Biochemist: The target is a RecX first three-helical domain-containing protein from a Bacillota bacterium, with this sequence: MTAHSGLSNAVDEAVKLLSRKAYSEKNLADKLVTVGFDRTEVAECLHSLRNWHYINDREFAINRIKQLQTRLKSRAYTRLDLENLGLPKDLAGELLNTLYPEEQELRIAQQLLQKKANSQVNLRKMWAFLVRAGFSENTVHHCFPGIDPT

The starting minibinder is: SLTDEEVLELIQEMVDTLDKELDAEAVDDGAHEVIFHIKISSPVAVWIRELVDELYEFENASEEEREKVKERAKKKLKEIAKKLEKEIEERKKQ

A model of the two together, with the target as the first chain:
């Protein structure tokens, strides 16, 4: 006997989820669908949560970008993560231009190299690692001047 | 980039890391490389990101909680590996 008067139940479930961690609107919607609420119930629930200021994709994205920078993720990885979480492309682009400009990516790449330096990894392996991790060509070239990217 | 076999090896390395200790950074490093190979909005990529987030969340938890998180994460990684193996085999048939 699930799902009939589902809006109130969807809101209760969403509030419980939000008490444990932050969600983008899409991520929360996907969780509610997985639990068993239909798309109409989910849409109404999200509308209410937005109006009550329980969710805010801009605030979520700002915090996620900062979290991923702390984990030394490239800008490309961060953009992909935001896209997978359903952030509007215009909002994600604006926030990345503000919070993750190219000079910040260079700093992140340098921190990652410093962290890895104690393992005595050769420079070509580190170059390849940065490329596979999605750091821009410009960032990689600044970290390893004179190394052939191929 | 990474071959399908290299991706599976990275996933196994992540499992091996967790067999020794809950090391969210080491698993996250492997996930960083794997995500770009999986491409796009794959549900597998979402599962890996959630798994890594959980490892960070419980890194400083009690020993009992850390052991539970390690076992849950290893189980998920093995399931992801099996799913990828199946997808790789299906691609070879086409």
């Amino acid at each position: 006997m699930t799902a009939h008067s589902g809006l109130s139940n969807a809101v209760d479930e969403a509030v419980k989820l939000l008490s444990r961690k932050a969600y983008s609107e899409k991520n929360l919607a996907d969780k509610l669908v997985t639990v068993g609420f239909d798309r109409t119930e989910v849409a109404e629930c999200l509308h209410s949560l937005r109006n009550w200021h329980y969710i805010n994709d801009r605030e979520f994205a700002i915090n996620r970008i900062k979290q991923l920078q702390t984990r030394l993720k490239s800008r490309a990885y961060t953009r992909l993560d935001l896209e997978n979480l359903g952030l509007p492309k215009d909002l994600a682009g604006e926030l990345l231009n503000t919070l993750y400009p190219e000079e910040q990516e260079l700093r992140i790449a340098q921190q990652l190299l410093q962290k890895k330096a104690n393992s005595q990894v050769n420079l070509r392996k580190m170059w390849a690692f940065l490329v596979r991790a999605g750091f821009s060509e410009n960032t990689v070239h600044h970290c390893f001047p004179g190394i052939d990217p191929t | 980039s990474l071959t399908d076999e290299e991706v599976l090896e990275l996933i196994q390395e992540m499992v091996d890391t967790l067999d020794k200790e809950l090391d969210a950074e080491a698993v996250d490093d492997g996930a960083h490389e794997v995500i770009f190979h999986i491409k796009i909005s794959s549900p597998v990529a979402v599962w890996i990101r959630e798994l890594v987030d959980e490892l960070y969340e419980f890194e400083n938890a009690s020993e009992e909680e850390r052991e539970k998180v390690k076992e849950r994460a290893k189980k998920k990684l093995k399931e992801i590996a099996k799913k990828l193996e199946k997808e790789i085999e299906e691609r070879k048939k086409q």

Structural biologist: All structures and binding changes here are computed predictions rather than measurements.

Biochemist: Does the binder edit G30L improve predicted binding?

Structural biologist: Yes, greatly, and it becomes the current lead. Neither residue at this helix 2 position keeps a steady target contact. Elsewhere, binder H37 gains a hydrogen bond to the backbone of target R132, while binder L2, D28 and E33 lose contacts. Leucine favors helices more than glycine and may steady this one, but the contacts don't explain the gain.

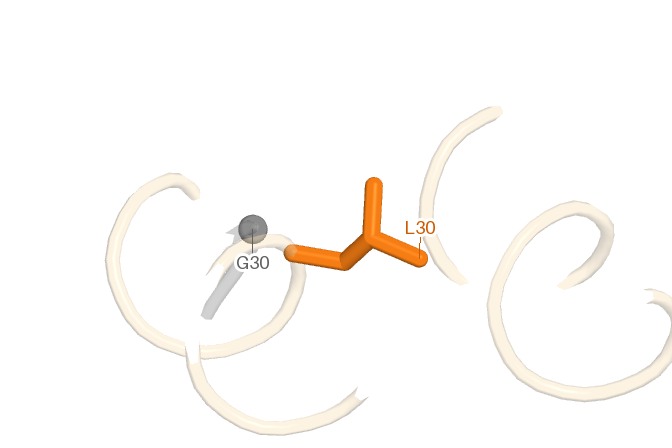
Binder edit G30L, with no target residue near enough to draw; close-ups show old side chains in gray, new ones in orange and target residues in blue. Dashes in these pictures mark polar contacts in a single prediction; the discussion ignores those that don't recur across predictions.

Biochemist: Is predicted binding lower or higher after H37V with E50K?

Structural biologist: Much lower. Binder H37, in a loop, rests against target R132, and valine loses that contact and the hydrogen bond. Binder E50, on helix 3, hydrogen-bonds to target N27 and forms a salt bridge with K31. Lysine keeps neither and probably repels K31, though either edit could be responsible.

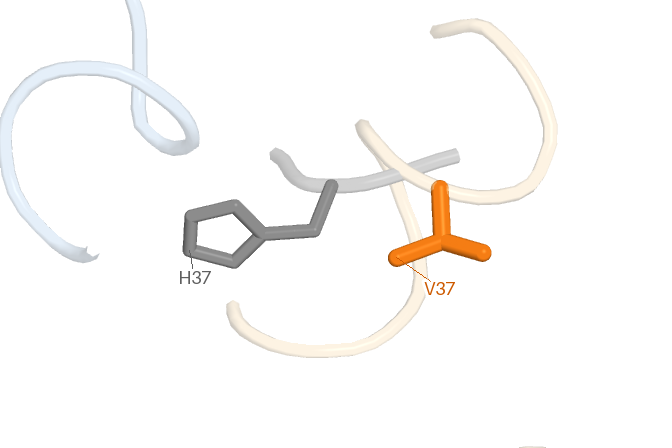
H37V, with the old binder laid onto the new pose and no target residue near enough to draw.

Biochemist: Is the S42K and K83L variant expected to bind more tightly than the current lead?

Structural biologist: Yes, and both edits carry forward. On helix 3, K42 reaches target N84, which serine did not. Position 83, on helix 4, has no steady contact either way. Binder V46 also settles against N84, and E50 gains a salt bridge to target K21. These additions may explain the gain, but neither edit can be credited alone.

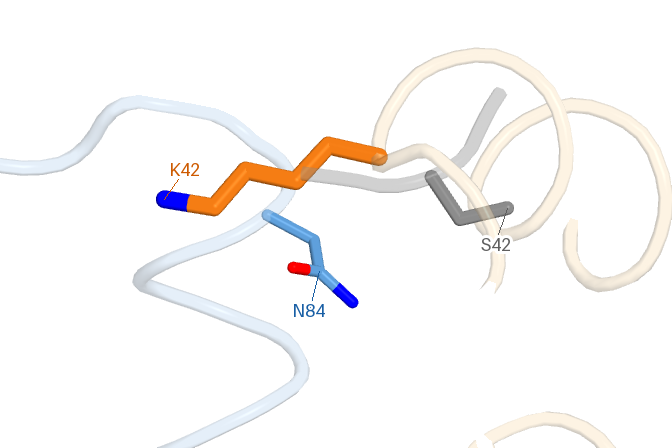
S42K with target N84.

Biochemist: Do F36Y and E50W improve predicted binding?

Structural biologist: No, they make it far worse. Binder F36, on helix 2, nestles among target A76, Y77, L80 and G134. Tyrosine keeps only Y77 and G134, perhaps because its hydroxyl suits this largely nonpolar patch poorly. Tryptophan at 50, being uncharged, cannot replace the salt bridges to target K21 and K31, and it loses N27 too.

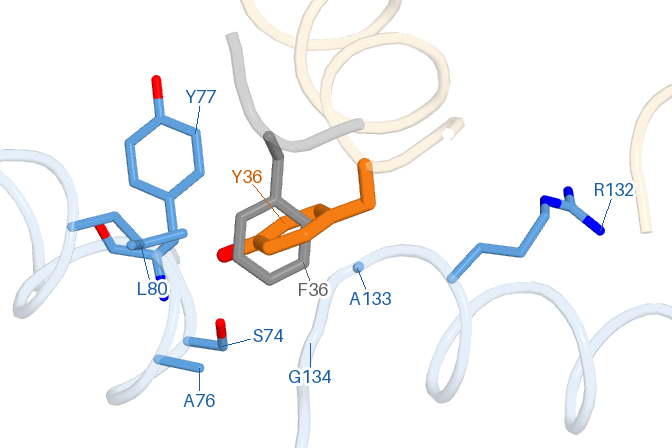
F36Y with target residues including A76, Y77, L80 and G134.

Biochemist: Is modelled binding lower or higher after V46A?

Structural biologist: Much lower. Binder V46, on helix 3, sits against target N84 and L85, and alanine reaches neither. Binder I35 also loses target Y77. As this edit comes alone, it suggests that valine's nonpolar bulk helps seat the binder.

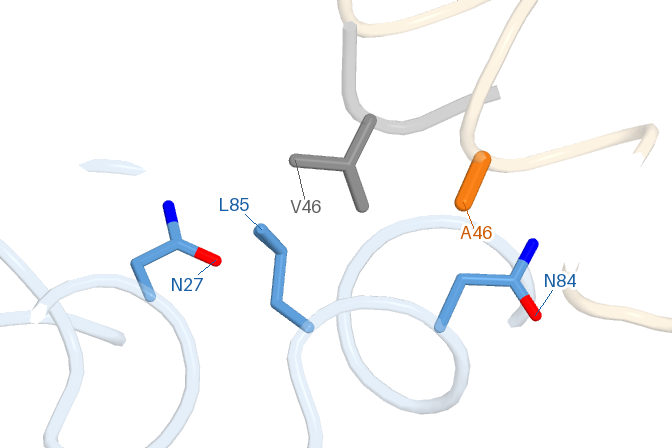
V46A with target N27, N84 and L85.

Biochemist: Is the D53N variant predicted to bind more tightly than the current lead?

Structural biologist: No, far more weakly. Binder D53, on helix 3, forms salt bridges with target R64 and R71. Asparagine, similar in size but neutral, keeps just a hydrogen bond to R64. Binder R49 and E50 also lose their bridges to target D81 and K31. The negative charge seems to be what matters.

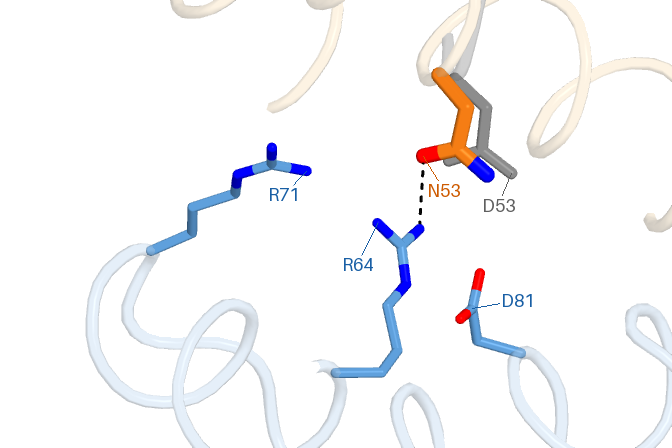
D53N with target R64, R71 and D81, the old binder laid onto the new pose.

Biochemist: Do H37E and E50S improve computed binding?

Structural biologist: No, it falls sharply. Binder E37 still touches target R132 but loses the hydrogen bond to its backbone, and no salt bridge appears despite the opposite charges. Serine at 50 is short and neutral, and gives up target K21, N27 and K31. Every replacement of E50 so far has had a partner edit, so its share is uncertain.

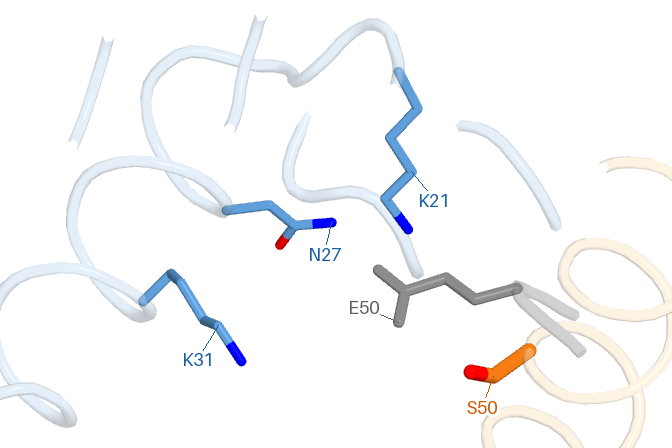
E50S with target K21, N27 and K31.

Biochemist: Is predicted binding lower or higher after E25D with V52F?

Structural biologist: Much lower, and the variant cannot be placed reliably on the target. In the current lead, binder E25 on helix 2 forms a salt bridge with target K115, while V52 on helix 3 only grazes R71. Aspartate may be too short or phenylalanine too bulky, but that is conjecture without a trustworthy structure.

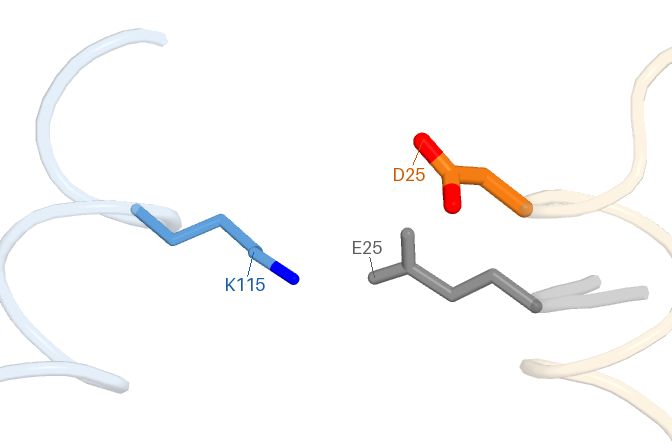
E25D with target K115, the variant laid onto the earlier design's pose.

Biochemist: Is the E25Y and A45Q variant expected to bind more tightly than the current lead?

Structural biologist: No, much more weakly. Binder Y25 lies against target K115 but cannot form the salt bridge. On helix 3, alanine at 45 brushes target N84, and glutamine merely brushes N84 and L80. Binder E50 also loses its salt bridges. Lost charge pairing is a plausible cause, though the edits aren't separated.

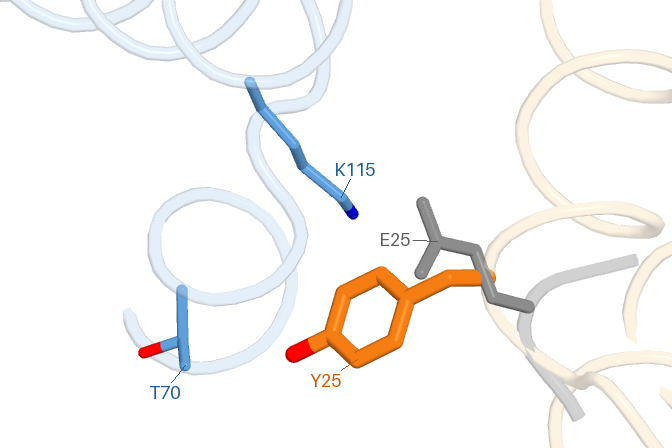
E25Y with target T70 and K115.

Biochemist: Do V46H and V52W improve predicted binding?

Structural biologist: No, it is far worse, with no dependable binding arrangement. Histidine puts a polar ring where binder V46 fits against target N84 and L85, and tryptophan adds bulk beside target R71. Both variants with an aromatic residue at 52 lack a reliable placement, which hints at crowding, but each carries another edit.

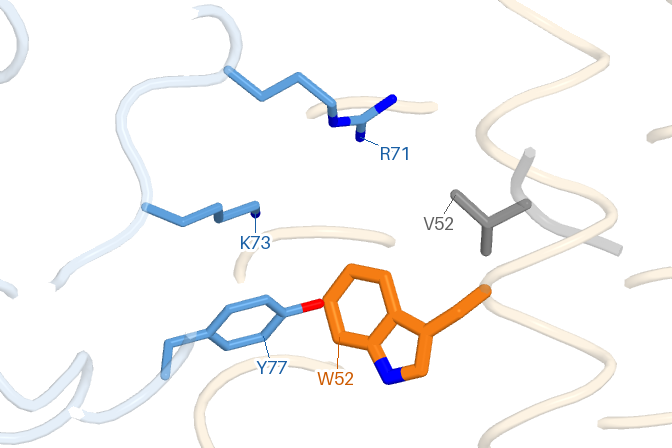
V52W with target R71, K73 and Y77.

Biochemist: Is modelled binding lower or higher after R49M?

Structural biologist: Neither; it is essentially the same, and the current lead stays. Binder R49, on helix 3, forms a salt bridge with target D81 but sits close to the like-charged R64. Methionine trades both for packing against target Y77, L80 and D81, while binder E50 loses its salt bridges. Gains and losses apparently cancel, so arginine looks dispensable.

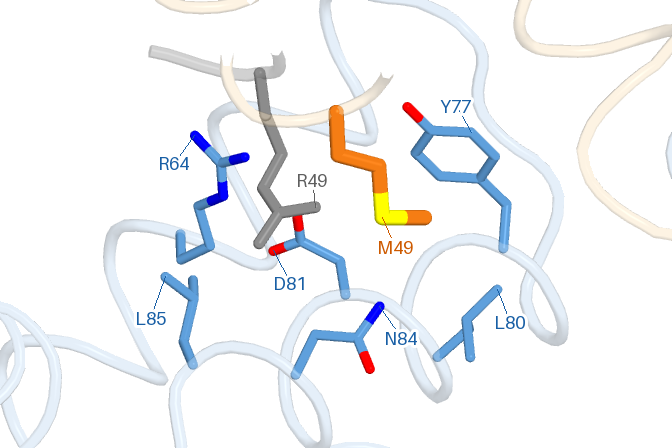
R49M with target residues including R64, Y77, L80 and D81.

Biochemist: Is the L2D and D28W variant predicted to bind more tightly than the current lead?

Structural biologist: No, far more weakly, and its position on the target is uncertain. Binder L2, in the opening loop, has only a glancing contact with target R132, whereas D28 on helix 2 forms a salt bridge with K73. Replacing that acid with a bulky ring is the likelier cause, but no reliable contacts confirm it.

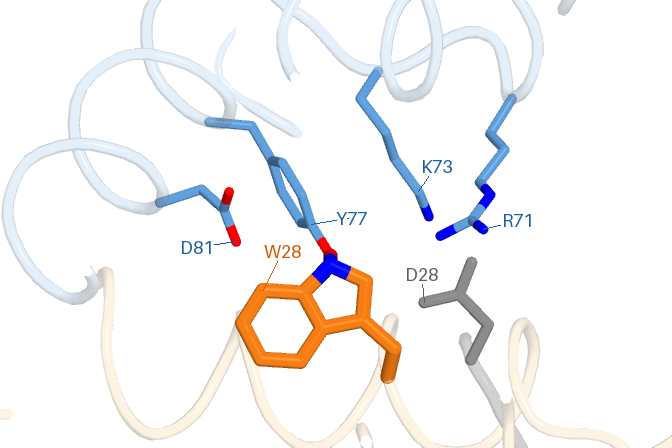
D28W with target R71, K73, Y77 and D81.

Biochemist: Do H37E and Y56F improve computed binding?

Structural biologist: No, they make it worse. Binder E37 again touches target R132 without the backbone hydrogen bond, and E50 loses its salt bridges. At 56, on helix 3, phenylalanine lies against target R71 as tyrosine does. The ring seems enough for that contact, although losing the hydroxyl could still carry a cost.

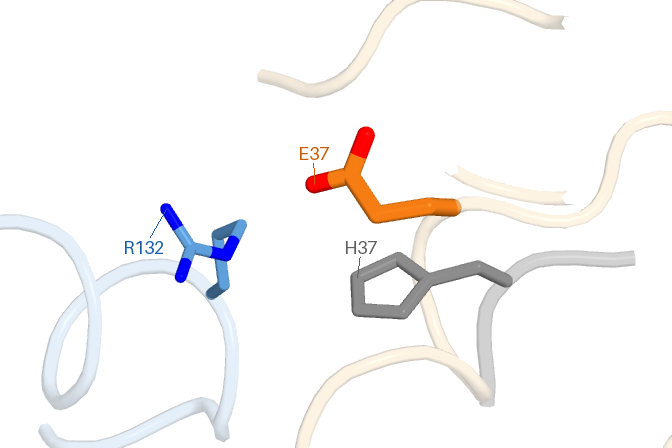
H37E with target R132.

Biochemist: Is predicted binding lower or higher after H32V with R49Q?

Structural biologist: Higher, and this becomes the current lead. On helix 2, V32 gives up histidine's hydrogen bond to the backbone of target A133, but keeps touching Y77 and A133 and adds K73. Binder Q49 hydrogen-bonds to target D81 and N84, with no positive charge beside R64. Binder D29 also gains target K73 and F129, and I35 gains L80. Methionine removed the same repulsion without a net benefit, so the new bonds or the valine may make the difference.

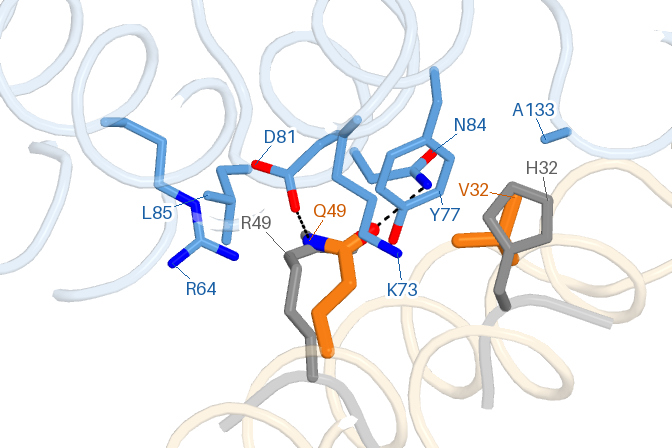
R49Q and H32V with target residues including R64, K73, Y77, D81, N84 and A133.

Biochemist: Is the I35T and Y56A variant expected to bind more tightly than the current lead?

Structural biologist: No, much more weakly. On helix 2, T35 keeps isoleucine's contacts with target Y77 and L80, but is smaller and more polar. Alanine at 56 loses target R71, and binder Q49 loses its hydrogen bond to N84. Binder D28 gains a salt bridge to R71, apparently too little to offset the poorer packing.

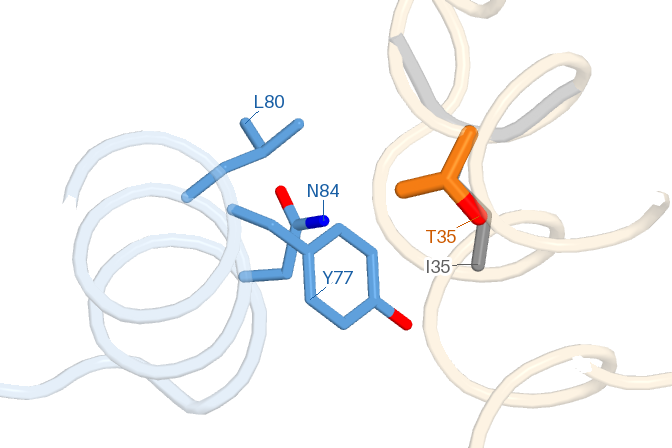
I35T with target Y77, L80 and N84.

Biochemist: Do D28R and F36Y improve predicted binding?

Structural biologist: No, it drops steeply. Binder R28 loses the salt bridge to target K73 and brings a positive charge near K115, and binder D29 loses its bridge to K73 too. Y36 keeps target A76 and G134 but loses Y77, L80 and A133. Both tyrosine variants lose L80, suggesting a poorer fit, though neither isolates that edit.

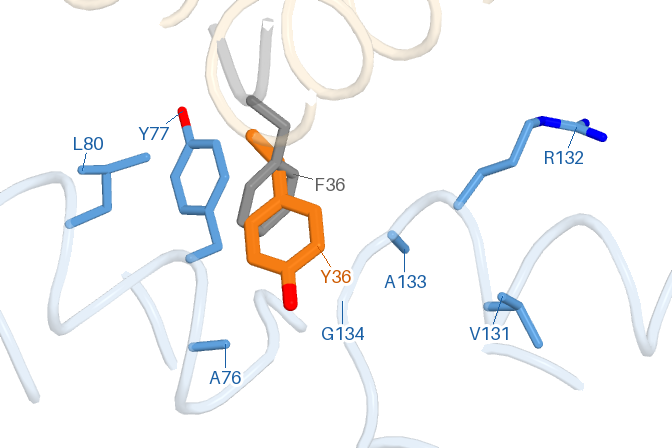
F36Y with target residues including A76, Y77, L80, A133 and G134.

Biochemist: Which design is best overall?

Structural biologist: The one carrying G30L, S42K, K83L, H32V and R49Q. It is predicted to bind far better than the start, with a confidently modelled interface. Its sequence is: SLTDEEVLELIQEMVDTLDKELDAEAVDDLAVEVIFHIKISKPVAVWIQELVDELYEFENASEEEREKVKERAKKKLKEIAKLLEKEIEERKKQ

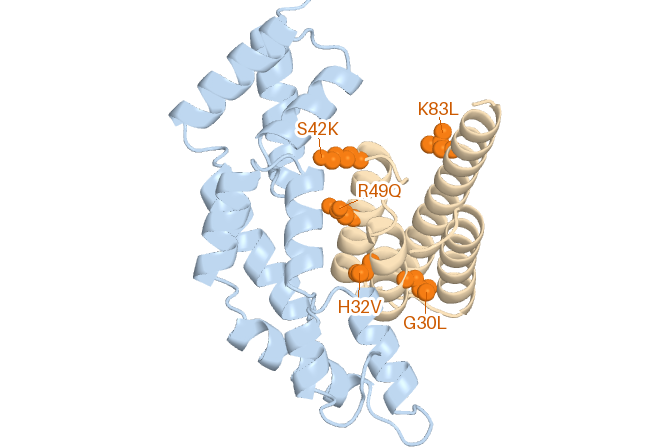
The final complex, with the target pale blue, the binder pale orange and side chains that differ from the start as orange spheres.

Biochemist: What does this target want from a binder?

Structural biologist: The predictions favor a nonpolar center bordered by acids. On binder helix 2, V32, I35 and F36 cover the target patch around Y77, L80 and A133. Binder E25, D28, D29 and E33 pair with target K115, K116, K73 and R132, and leucine beats glycine at 30 without a steady contact.

On helix 3, they favor valine at 46 against target N84 and L85, a neutral hydrogen-bonding residue at 49 for D81 and N84, and a ring at 56 against R71. Acids suit 50, facing target N27 and K31, and 53, between R64 and R71.

The clearest things to avoid are shrinking binder V46 and neutralizing D53. With less certainty, since the evidence comes from paired edits, the predictions also disfavor replacing the acids at 25, 28 and 50 or the histidine at 37, adding polarity at 35 or 36, putting an aromatic residue at 52 and removing the ring at 56.